Mutations in a nanobody designed against an HTH hxlR-type protein

The target is an HTH hxlR-type domain-containing protein from Eubacteriales.

Target sequence: MKPQTTMTEGFKLIHDIFRLRWIPEIISTIGEGYHGYNEILSQIDFLSNTELNRKLKVLLERNVIDKKESEGYYLNEFGEDLHHIFKHFSDMSDKYLT

Starting nanobody, numbered sequentially along the chain: EVQLVESGGGLVQAGESLRLSCAASGSLLRYSLIGWYRQPPGKQREGVAAINLQGSPYYAESVKGRFAISKANAKNTVYLQMNSLRPEDTAVYYCKVKRRLESYWGQGTQVTVSS

This is the structural model for those sequences.
């Protein structure tokens, strides 16, 4: 039995992004106004250059962020929606799990 | 309004263990990057261990295998278990919580390891 295509594709898309290490922190940092590479790196302790480079590449490929030359990285509409979804899931997890 | 209180420091001999605690006010530990940092005598503050938003632990190379970070959300407390202590671990240990771009630091607890 196959789930509905639209809902299943949406769930998989969100899950495949949120399961990656540091992704919630990176999306949140960009969404709160840190757009430069070094700014993002400095806001997330223990995040390495290698990890940040790899995750920014993934976010670009998945159309979550855009890079504006000389200005840095910005959430596009999809990225903003992911940021809101993460906040909501975090609130629900806090409310209904220990 | 935010308070972080470290405890558990003291004077121990090399090879012994200590457990540091950091009690936080409110629900500060939820959805935060949480970590332990230390400042050795005459040196800059350095990172020791952290728990990211997904709950994964990270450690400085110098403490891997000897230190373990954990948290108890129900007690609003983060811990640092320090085993096989060395004189080089002597420092003031601070907990730090970062929530929504704001960083909060405790006042520190002294750990002194004698040879």
């Amino acid at each position: 039995m196959k789930p509905q295509t639209t809902m299943t594709e949406g769930f998989k898309l969100i899950h495949d992004i949120f399961r990656l290490r540091w992704i919630p922190e990176i999306i949140s940092t960009i969404g709160e106004g840190y757009h430069g590479y070094n700014e993002i790196l400095s806001q997330i302790d223990f995040l390495s250059n290698t990890e940040l480079n790899r995750k920014l590449k993934v976010l670009l490929e998945r159309n979550v962020i855009d890079k504006k030359e000389s200005e840095g990285y910005y959430l596009n509409e999809f990225g903003e929606d992911l940021h809101h979804i993460f906040k909501h899931f975090s609130d629900m997890s806090d409310k209904y799990l220990t | 309004e935010v308070q972080l209180v470290e405890s558990g420091g003291g004077l121990v001999q090399a090879g012994e263990s200590l457990r540091l605690s950091c009690a936080a006010s409110g629900s500060l530990l939820r959805y935060s990057l949480i970590g332990w940092y230390r400042q050795p005598p005459g040196k800059q503050r350095e990172g020791v261990a952290a728990i990211n938003l997904q709950g994964s632990p990270y450690y400085a190379e110098s403490v891997k295998g000897r230190f373990a970070i954990s948290k108890a959300n129900a007690k609003n407390t983060v811990y640092l278990q320090m085993n096989s202590l060395r004189p080089e671990d002597t420092a003031v240990y601070y907990c730090k919580v970062k929530r929504r771009l704001e960083s909060y630091w405790g006042q520190g607890t002294q750990v002194t390891v004698s040879s």

All structures here are modeled, and every effect on binding is a prediction, not a measurement.

The first variant is Leu53Phe/Tyr58Lys, both in the binder's CDR2. Leu53 packs against target Pro24, Glu25 and Phe86, while Tyr58 hydrogen-bonds to target Trp22 and rests on it and Phe46. Checked in silico, the pair looks like a downgrade. No reliable complex emerges. Lysine probably suits the aromatic patch poorly, though the bulkier Phe53 may also contribute.

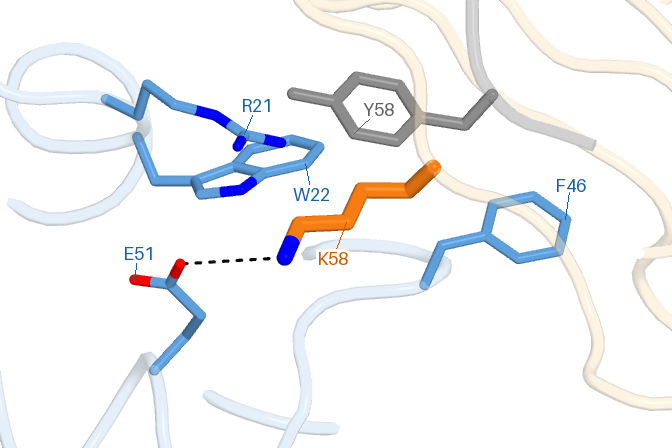
Tyr58Lys near target Arg21, Trp22 and Phe46, with the old side chain gray, the new one orange and target residues blue. These views use one predicted model apiece and draw its polar contacts as dashes; the text follows the consensus of the predictions, so the two can differ.

Arg30Thr/Tyr58Arg/Arg100Leu again replaces Tyr58, along with CDR1 Arg30, which grazes target Leu97 and Thr98, and CDR3 Arg100, which grazes target Lys87. The binder is predicted to hold on more loosely than the parent sequence, still the starting design. Its placement is uncertain, but both variants so far put a positive charge near target Arg21, where repulsion is plausible.

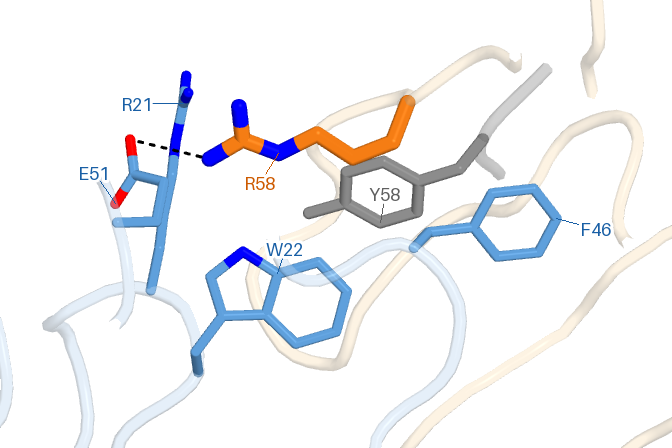
Tyr58Arg near target Arg21, Trp22 and Phe46.

Arg30Tyr/Lys96Arg changes the peripheral Arg30 and a CDR3 lysine that forms a salt bridge with target Asp45. In the model, these mutations reduce binding and leave no dependable pose. Arginine keeps the charge, but its longer reach and broader tip may fit Asp45 less well.

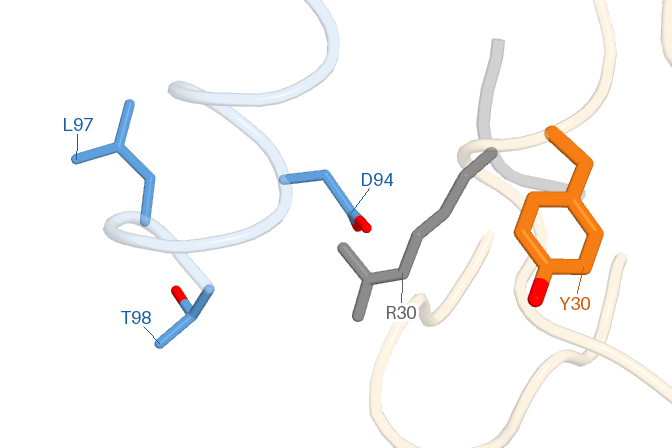
Arg30Tyr overlaid on the parent pose, near target Asp94, Leu97 and Thr98.

Ala50Lys/Tyr58Phe alters two CDR2 residues that lie against target Phe46. Computationally, this looks like a step down, and the binding mode is unresolved. Phe58 lacks the tyrosine hydroxyl, but the likelier problem is a long, charged lysine in the space of a methyl group.

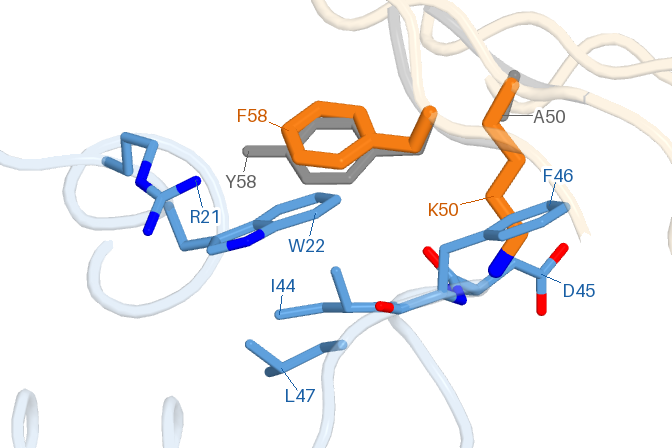
Ala50Lys/Tyr58Phe overlaid on the parent pose, near target Trp22, Asp45 and Phe46.

Leu29Tyr/Leu33Phe/Tyr58Ile combines another replacement of Tyr58 with two in CDR1, where Leu29 has no steady contact and Leu33 touches target Ile44. The variant is predicted to bind more tightly and becomes the parent sequence. Tyr29 brushes target Leu97, Phe33 packs against Asp45 and Phe46, and Ile58 meets Arg21, Trp22 and Phe46. Binder Arg100 gains a salt bridge to target Asp94, and Ser27 a backbone hydrogen bond to target Thr98. Better nonpolar packing around Phe46 may outweigh the hydrogen bonds lost at binder positions 53, 58 and 98, although no single mutation can be credited.

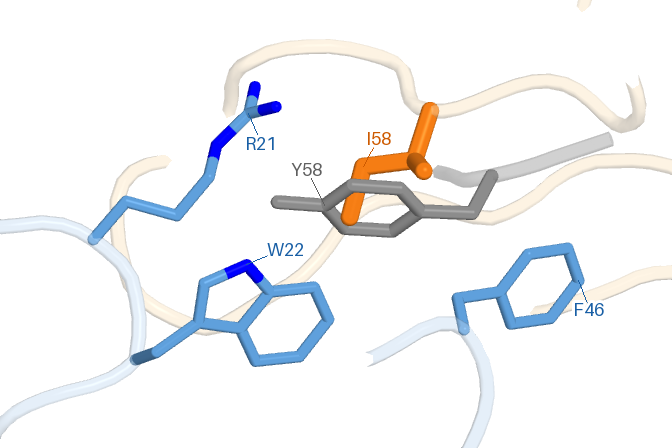
Tyr58Ile with target Arg21, Trp22 and Phe46.

Ile58Thr/Arg99Glu replaces the new isoleucine and a CDR3 arginine paired with target Asp94. The change reduces predicted binding. Thr58 hydrogen-bonds to target Arg21 and keeps Phe46 but no longer packs on Trp22, while Glu99 has no stable partner. Reduced nonpolar contact and charge reversal near an aspartate are both plausible costs.

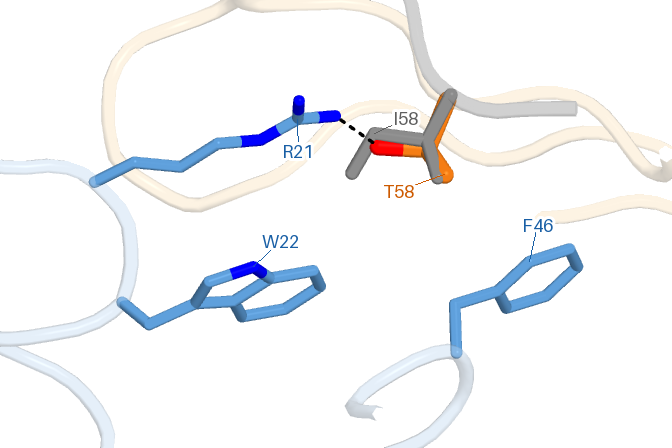
Ile58Thr with target Arg21, Trp22 and Phe46.

Ala50Lys/Arg100His changes the alanine against target Phe46 and an arginine that now hydrogen-bonds to the target's Ser90 backbone and pairs with Asp91 and Asp94. In silico, it looks like a large downgrade, without a trustworthy pose. Histidine is shorter and mostly neutral, so it is unlikely to keep both salt bridges, and Lys50 may again crowd the interface.

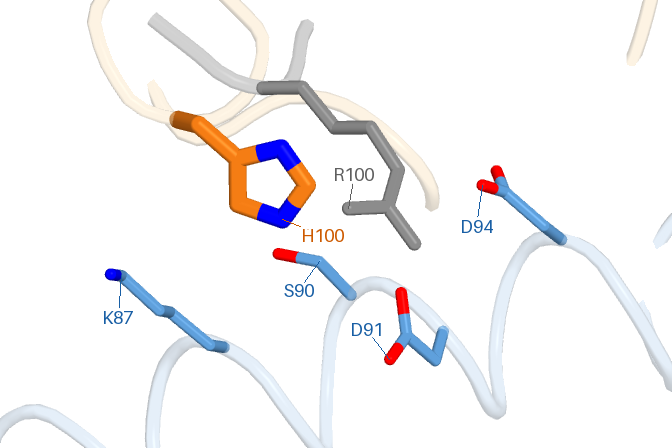
Arg100His near target Ser90, Asp91 and Asp94.

Pro57Arg/Arg100Val/Leu101Trp replaces the same arginine, a CDR2 proline that skims target Arg21, and a CDR3 leucine resting on target Glu32. The modeled binder holds on more loosely than the parent sequence and has no well-defined position. Valine cannot pair with the aspartates, which may explain the decline, though tryptophan could also be too large.

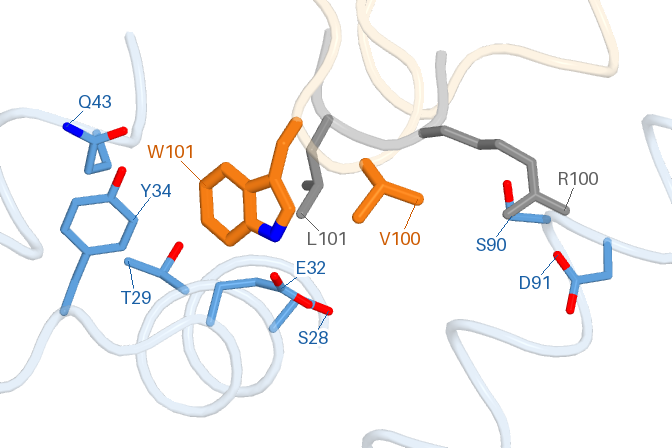
Arg100Val/Leu101Trp near target Glu32, Tyr34, Ser90 and Asp91.

Phe33Trp/Asn52His/Leu101Phe enlarges three side chains. Phe33 lies on target Asp45 and Phe46, CDR2 Asn52 lightly touches target Arg21, Trp22 and Glu25, and Leu101 meets target Glu32. Together the mutations sharply reduce predicted binding. Crowding is possible, but no reliable structure is available to locate it.

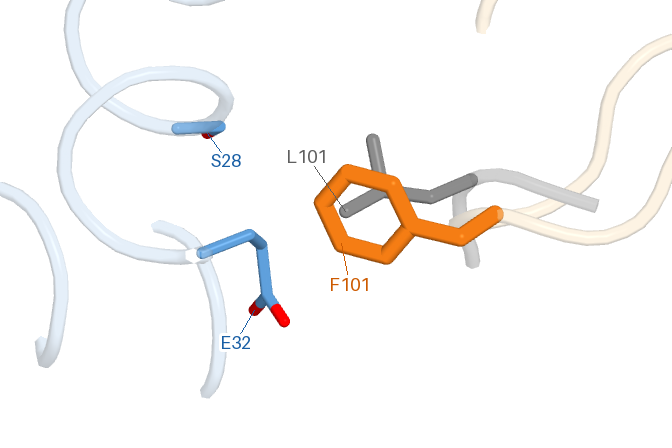
Leu101Phe overlaid on the parent pose, near target Ser28 and Glu32.

Phe33Pro/Arg99Glu removes the ring against target Asp45 and Phe46 and reverses the charge facing target Asp94. The calculation marks it as a downgrade. The complex is poorly defined, unlike the earlier Glu99 variant, suggesting that proline adds its own cost through lost packing or backbone strain.

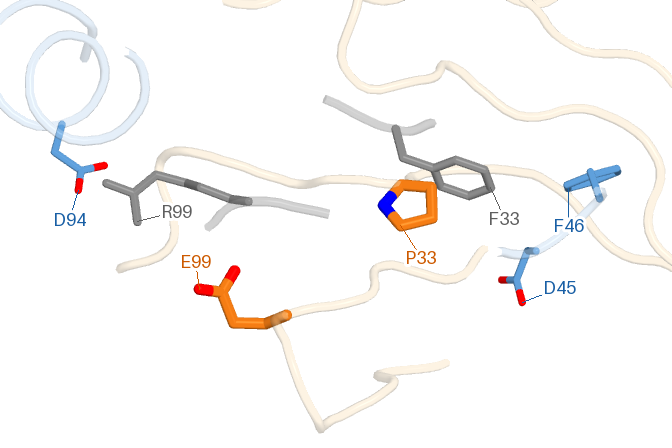
Phe33Pro/Arg99Glu near target Asp45, Phe46 and Asp94.

Gln54Phe/Arg100Gly replaces a CDR2 glutamine that hydrogen-bonds to the target backbone at Phe18 and Leu20, plus the arginine bridging target Asp91 and Asp94. The binder is expected to hold on far more loosely, and no convincing pose is found. Neither new side chain can make those polar contacts, so either could be responsible.

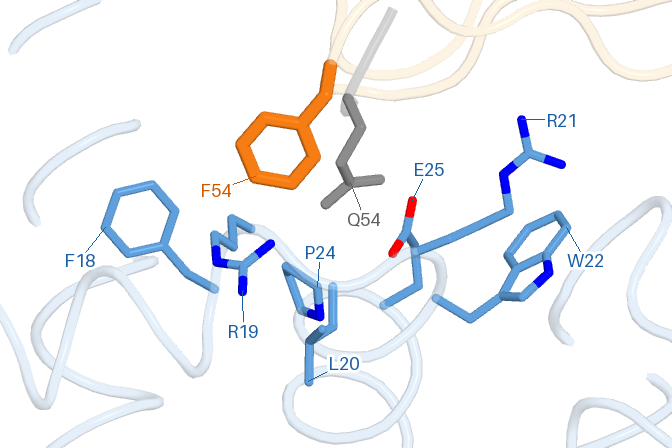
Gln54Phe overlaid on the parent pose, near target Phe18, Arg19 and Leu20.

Gly26Tyr/Tyr29Phe/Pro57Arg changes two CDR1 residues and one in CDR2, which only brush target Thr98, Leu97 and Arg21, respectively. The set leaves predicted binding essentially unaltered, and the parent sequence stays. None of the new residues makes a steady contact, and gains elsewhere, such as binder Phe33 reaching target Trp22, appear to offset the loss of Ser27's backbone bond to target Thr98.

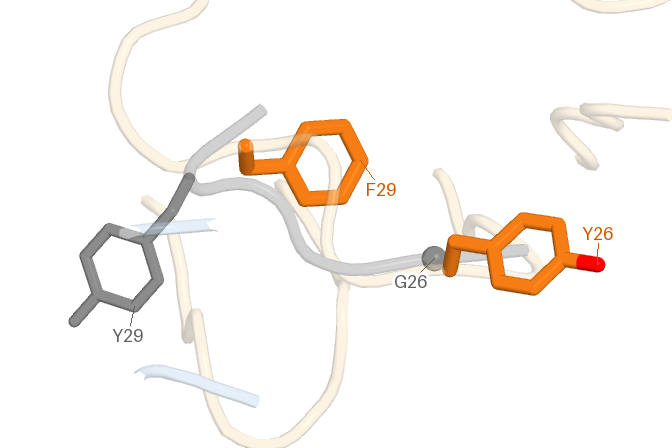
Gly26Tyr/Tyr29Phe with the parent binder overlaid on the new pose and no target residue close enough to draw.

Ala50Trp/Gln54Tyr/Pro57Tyr puts aromatic rings at CDR2 sites that touch target Phe46, the Phe18 and Leu20 backbone, and Arg21. Checked computationally, it looks much worse, with no credible docking arrangement. As with lysine, position 50 may lack room for tryptophan, though the tyrosines' effects cannot be separated.

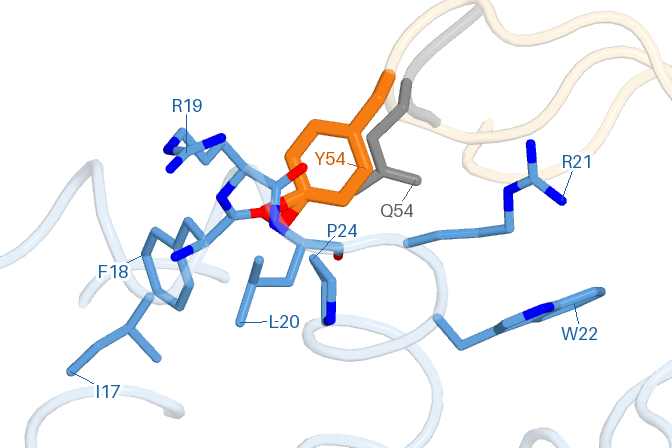
Gln54Tyr near target Phe18, Arg19 and Leu20.

Arg30Glu/Ile58Val changes an arginine at the fringe of target Ser93, Leu97 and Thr98, and the isoleucine on target Arg21, Trp22 and Phe46. The predicted hold is far looser than that of the parent sequence, and the pose is uncertain. Valine may underfill the patch, while glutamate may be unwelcome near target Asp94.

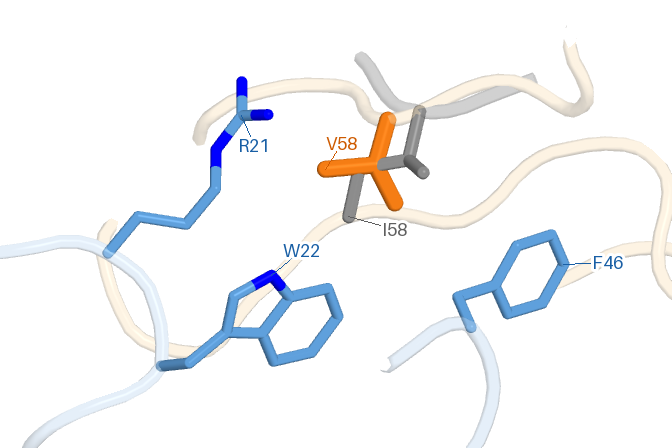
Ile58Val near target Arg21, Trp22 and Phe46.

Gly55Asp/Ser56Asp adds two acids to CDR2, where Gly55 has no steady contact and Ser56 just reaches target Arg21. The pair boosts predicted binding and is carried forward. Asp56 forms a salt bridge with Arg21, while Asp55 makes no lasting contact. Charge complementarity at position 56 is the likeliest explanation.

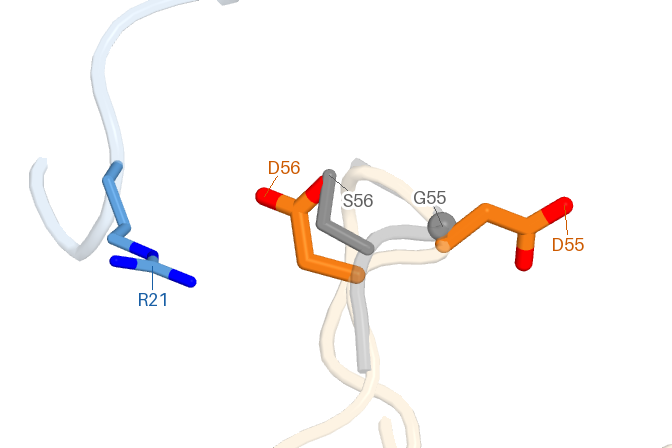
Gly55Asp/Ser56Asp with target Arg21.

Asn52Arg/Gln54Phe/Pro57Leu also lies in CDR2. Asn52 grazes target Arg21 and Glu25, Gln54 bonds to the target's Phe18 and Leu20 backbone and packs on Arg19, and Pro57 skims Arg21. In silico, this looks like an upgrade, and it becomes the parent sequence. Arg52 packs against target Trp22 and pairs with Glu25, despite the like charge of nearby Arg21. Leu57 hydrogen-bonds to Arg21 through its backbone, and Phe54 only brushes Phe18. The glutamine's hydrogen bonds thus seem dispensable here, which points toward Arg100Gly as the cause of the earlier Phe54 variant's decline.

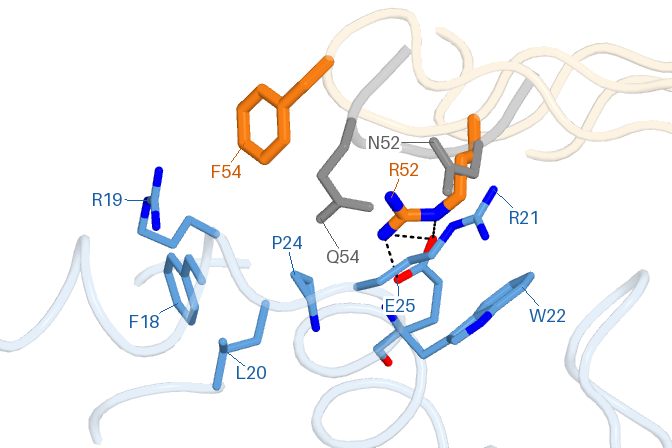
Asn52Arg/Gln54Phe with target Phe18, Arg21, Trp22 and Glu25.

Arg52Ile/Asp56Tyr/Leu101Lys replaces the residues forming salt bridges to target Glu25 and Arg21, and the leucine on target Glu32 and Tyr34. The modeled binder holds on about as tightly as the parent sequence, which is retained. Ile52 packs on target Arg21 and Trp22, Tyr56 lies against Arg21 and hydrogen-bonds to the Arg19 backbone, and Lys101 keeps only Glu32. Packing and relief of arginine repulsion may compensate for the lost salt bridges.

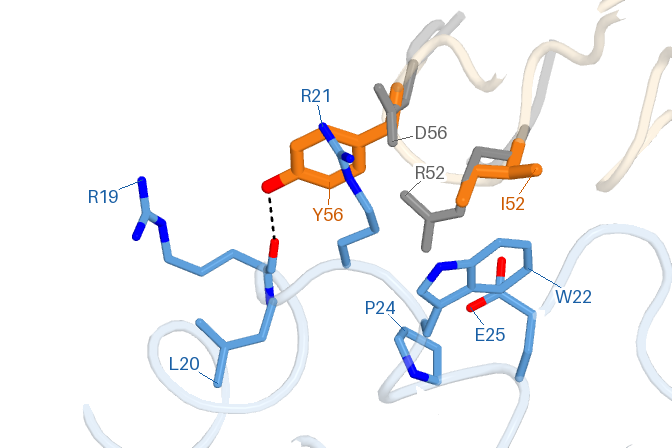
Arg52Ile/Asp56Tyr with target Arg19, Arg21, Trp22 and Glu25.

Ser32Asn/Ser103Gly changes serines in CDR1 and CDR3 that have no steady contact with the target. The mutations boost computed binding and join the parent sequence. Neither new residue makes a lasting contact, although binder Ser27 now packs against target Thr98. The contacts do little to explain the gain, which may reflect loop shape.

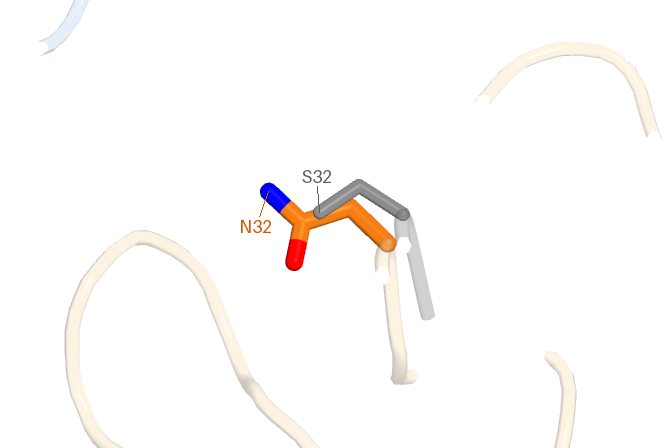
Ser32Asn, with no target residue close enough to draw.

Phe33His/Arg52Gln replaces the ring on target Asp45 and Phe46 and the arginine contacting target Arg21, Trp22 and Glu25. Checked in the model, it looks like a downgrade. His33 retains only Phe46, Gln52 keeps only a hydrogen bond to Glu25, and binder Lys98 loses its salt bridge to target Asp45. Since the Ile52 variant tolerates losing the Glu25 salt bridge, reduced packing at both sites is a plausible cause.

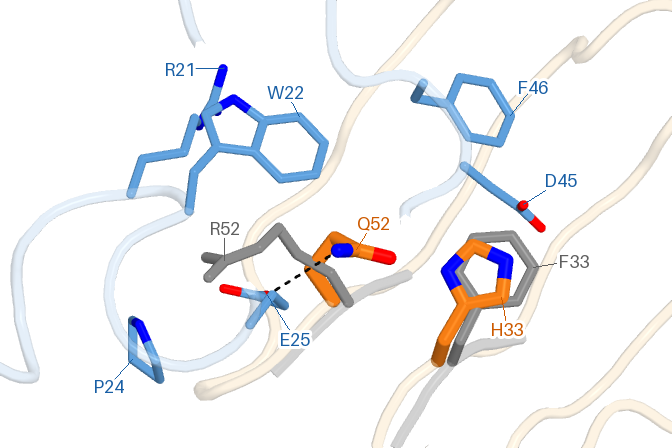
Phe33His/Arg52Gln with target Trp22, Glu25, Asp45 and Phe46.

The best design carries Leu29Tyr/Ser32Asn/Leu33Phe/Asn52Arg/Gln54Phe/Gly55Asp/Ser56Asp/Pro57Leu/Tyr58Ile/Ser103Gly. It is predicted to bind far better than the starting nanobody, with a confidently modeled interface.

Final sequence: EVQLVESGGGLVQAGESLRLSCAASGSLYRYNFIGWYRQPPGKQREGVAAIRLFDDLIYAESVKGRFAISKANAKNTVYLQMNSLRPEDTAVYYCKVKRRLEGYWGQGTQVTVSS

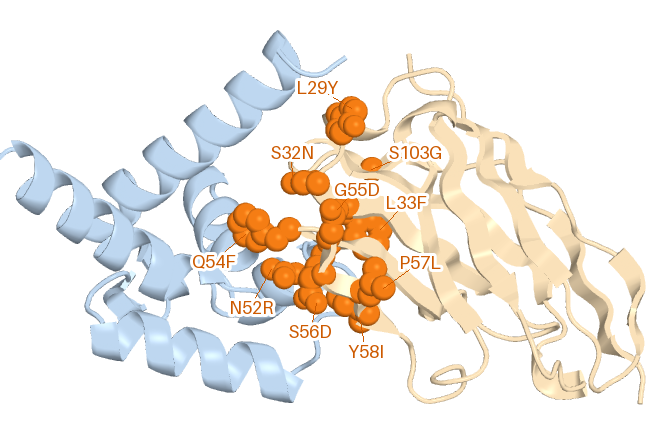
The final complex, with the target pale blue, the binder pale orange and side chains that differ from the start as orange spheres.

For this target, the predictions favor close nonpolar packing on the loop residues Trp22 and Phe46, supplied by binder Phe33, a small Ala50 and Ile58. Binder Leu53 covers target Pro24, Glu25 and Phe86, and Leu101 rests on target Glu32 and Tyr34. Around this packing, they favor matched charges: binder Lys96 and Lys98 at target Asp45, which framework Tyr37 also hydrogen-bonds, and binder Arg99 and Arg100 at the helix bearing target Asp91 and Asp94. Binder Arg52 and Asp56 pair with target Glu25 and Arg21, although a variant with isoleucine and tyrosine packing there fares similarly.

The predictions disfavor large residues at binder position 50, charged or smaller ones at 58, replacing Phe33 with proline, histidine or tryptophan, and removing the positive charge at 99 or 100. Every variant combines mutations, so these preferences are inferred from patterns across variants, not from isolated effects.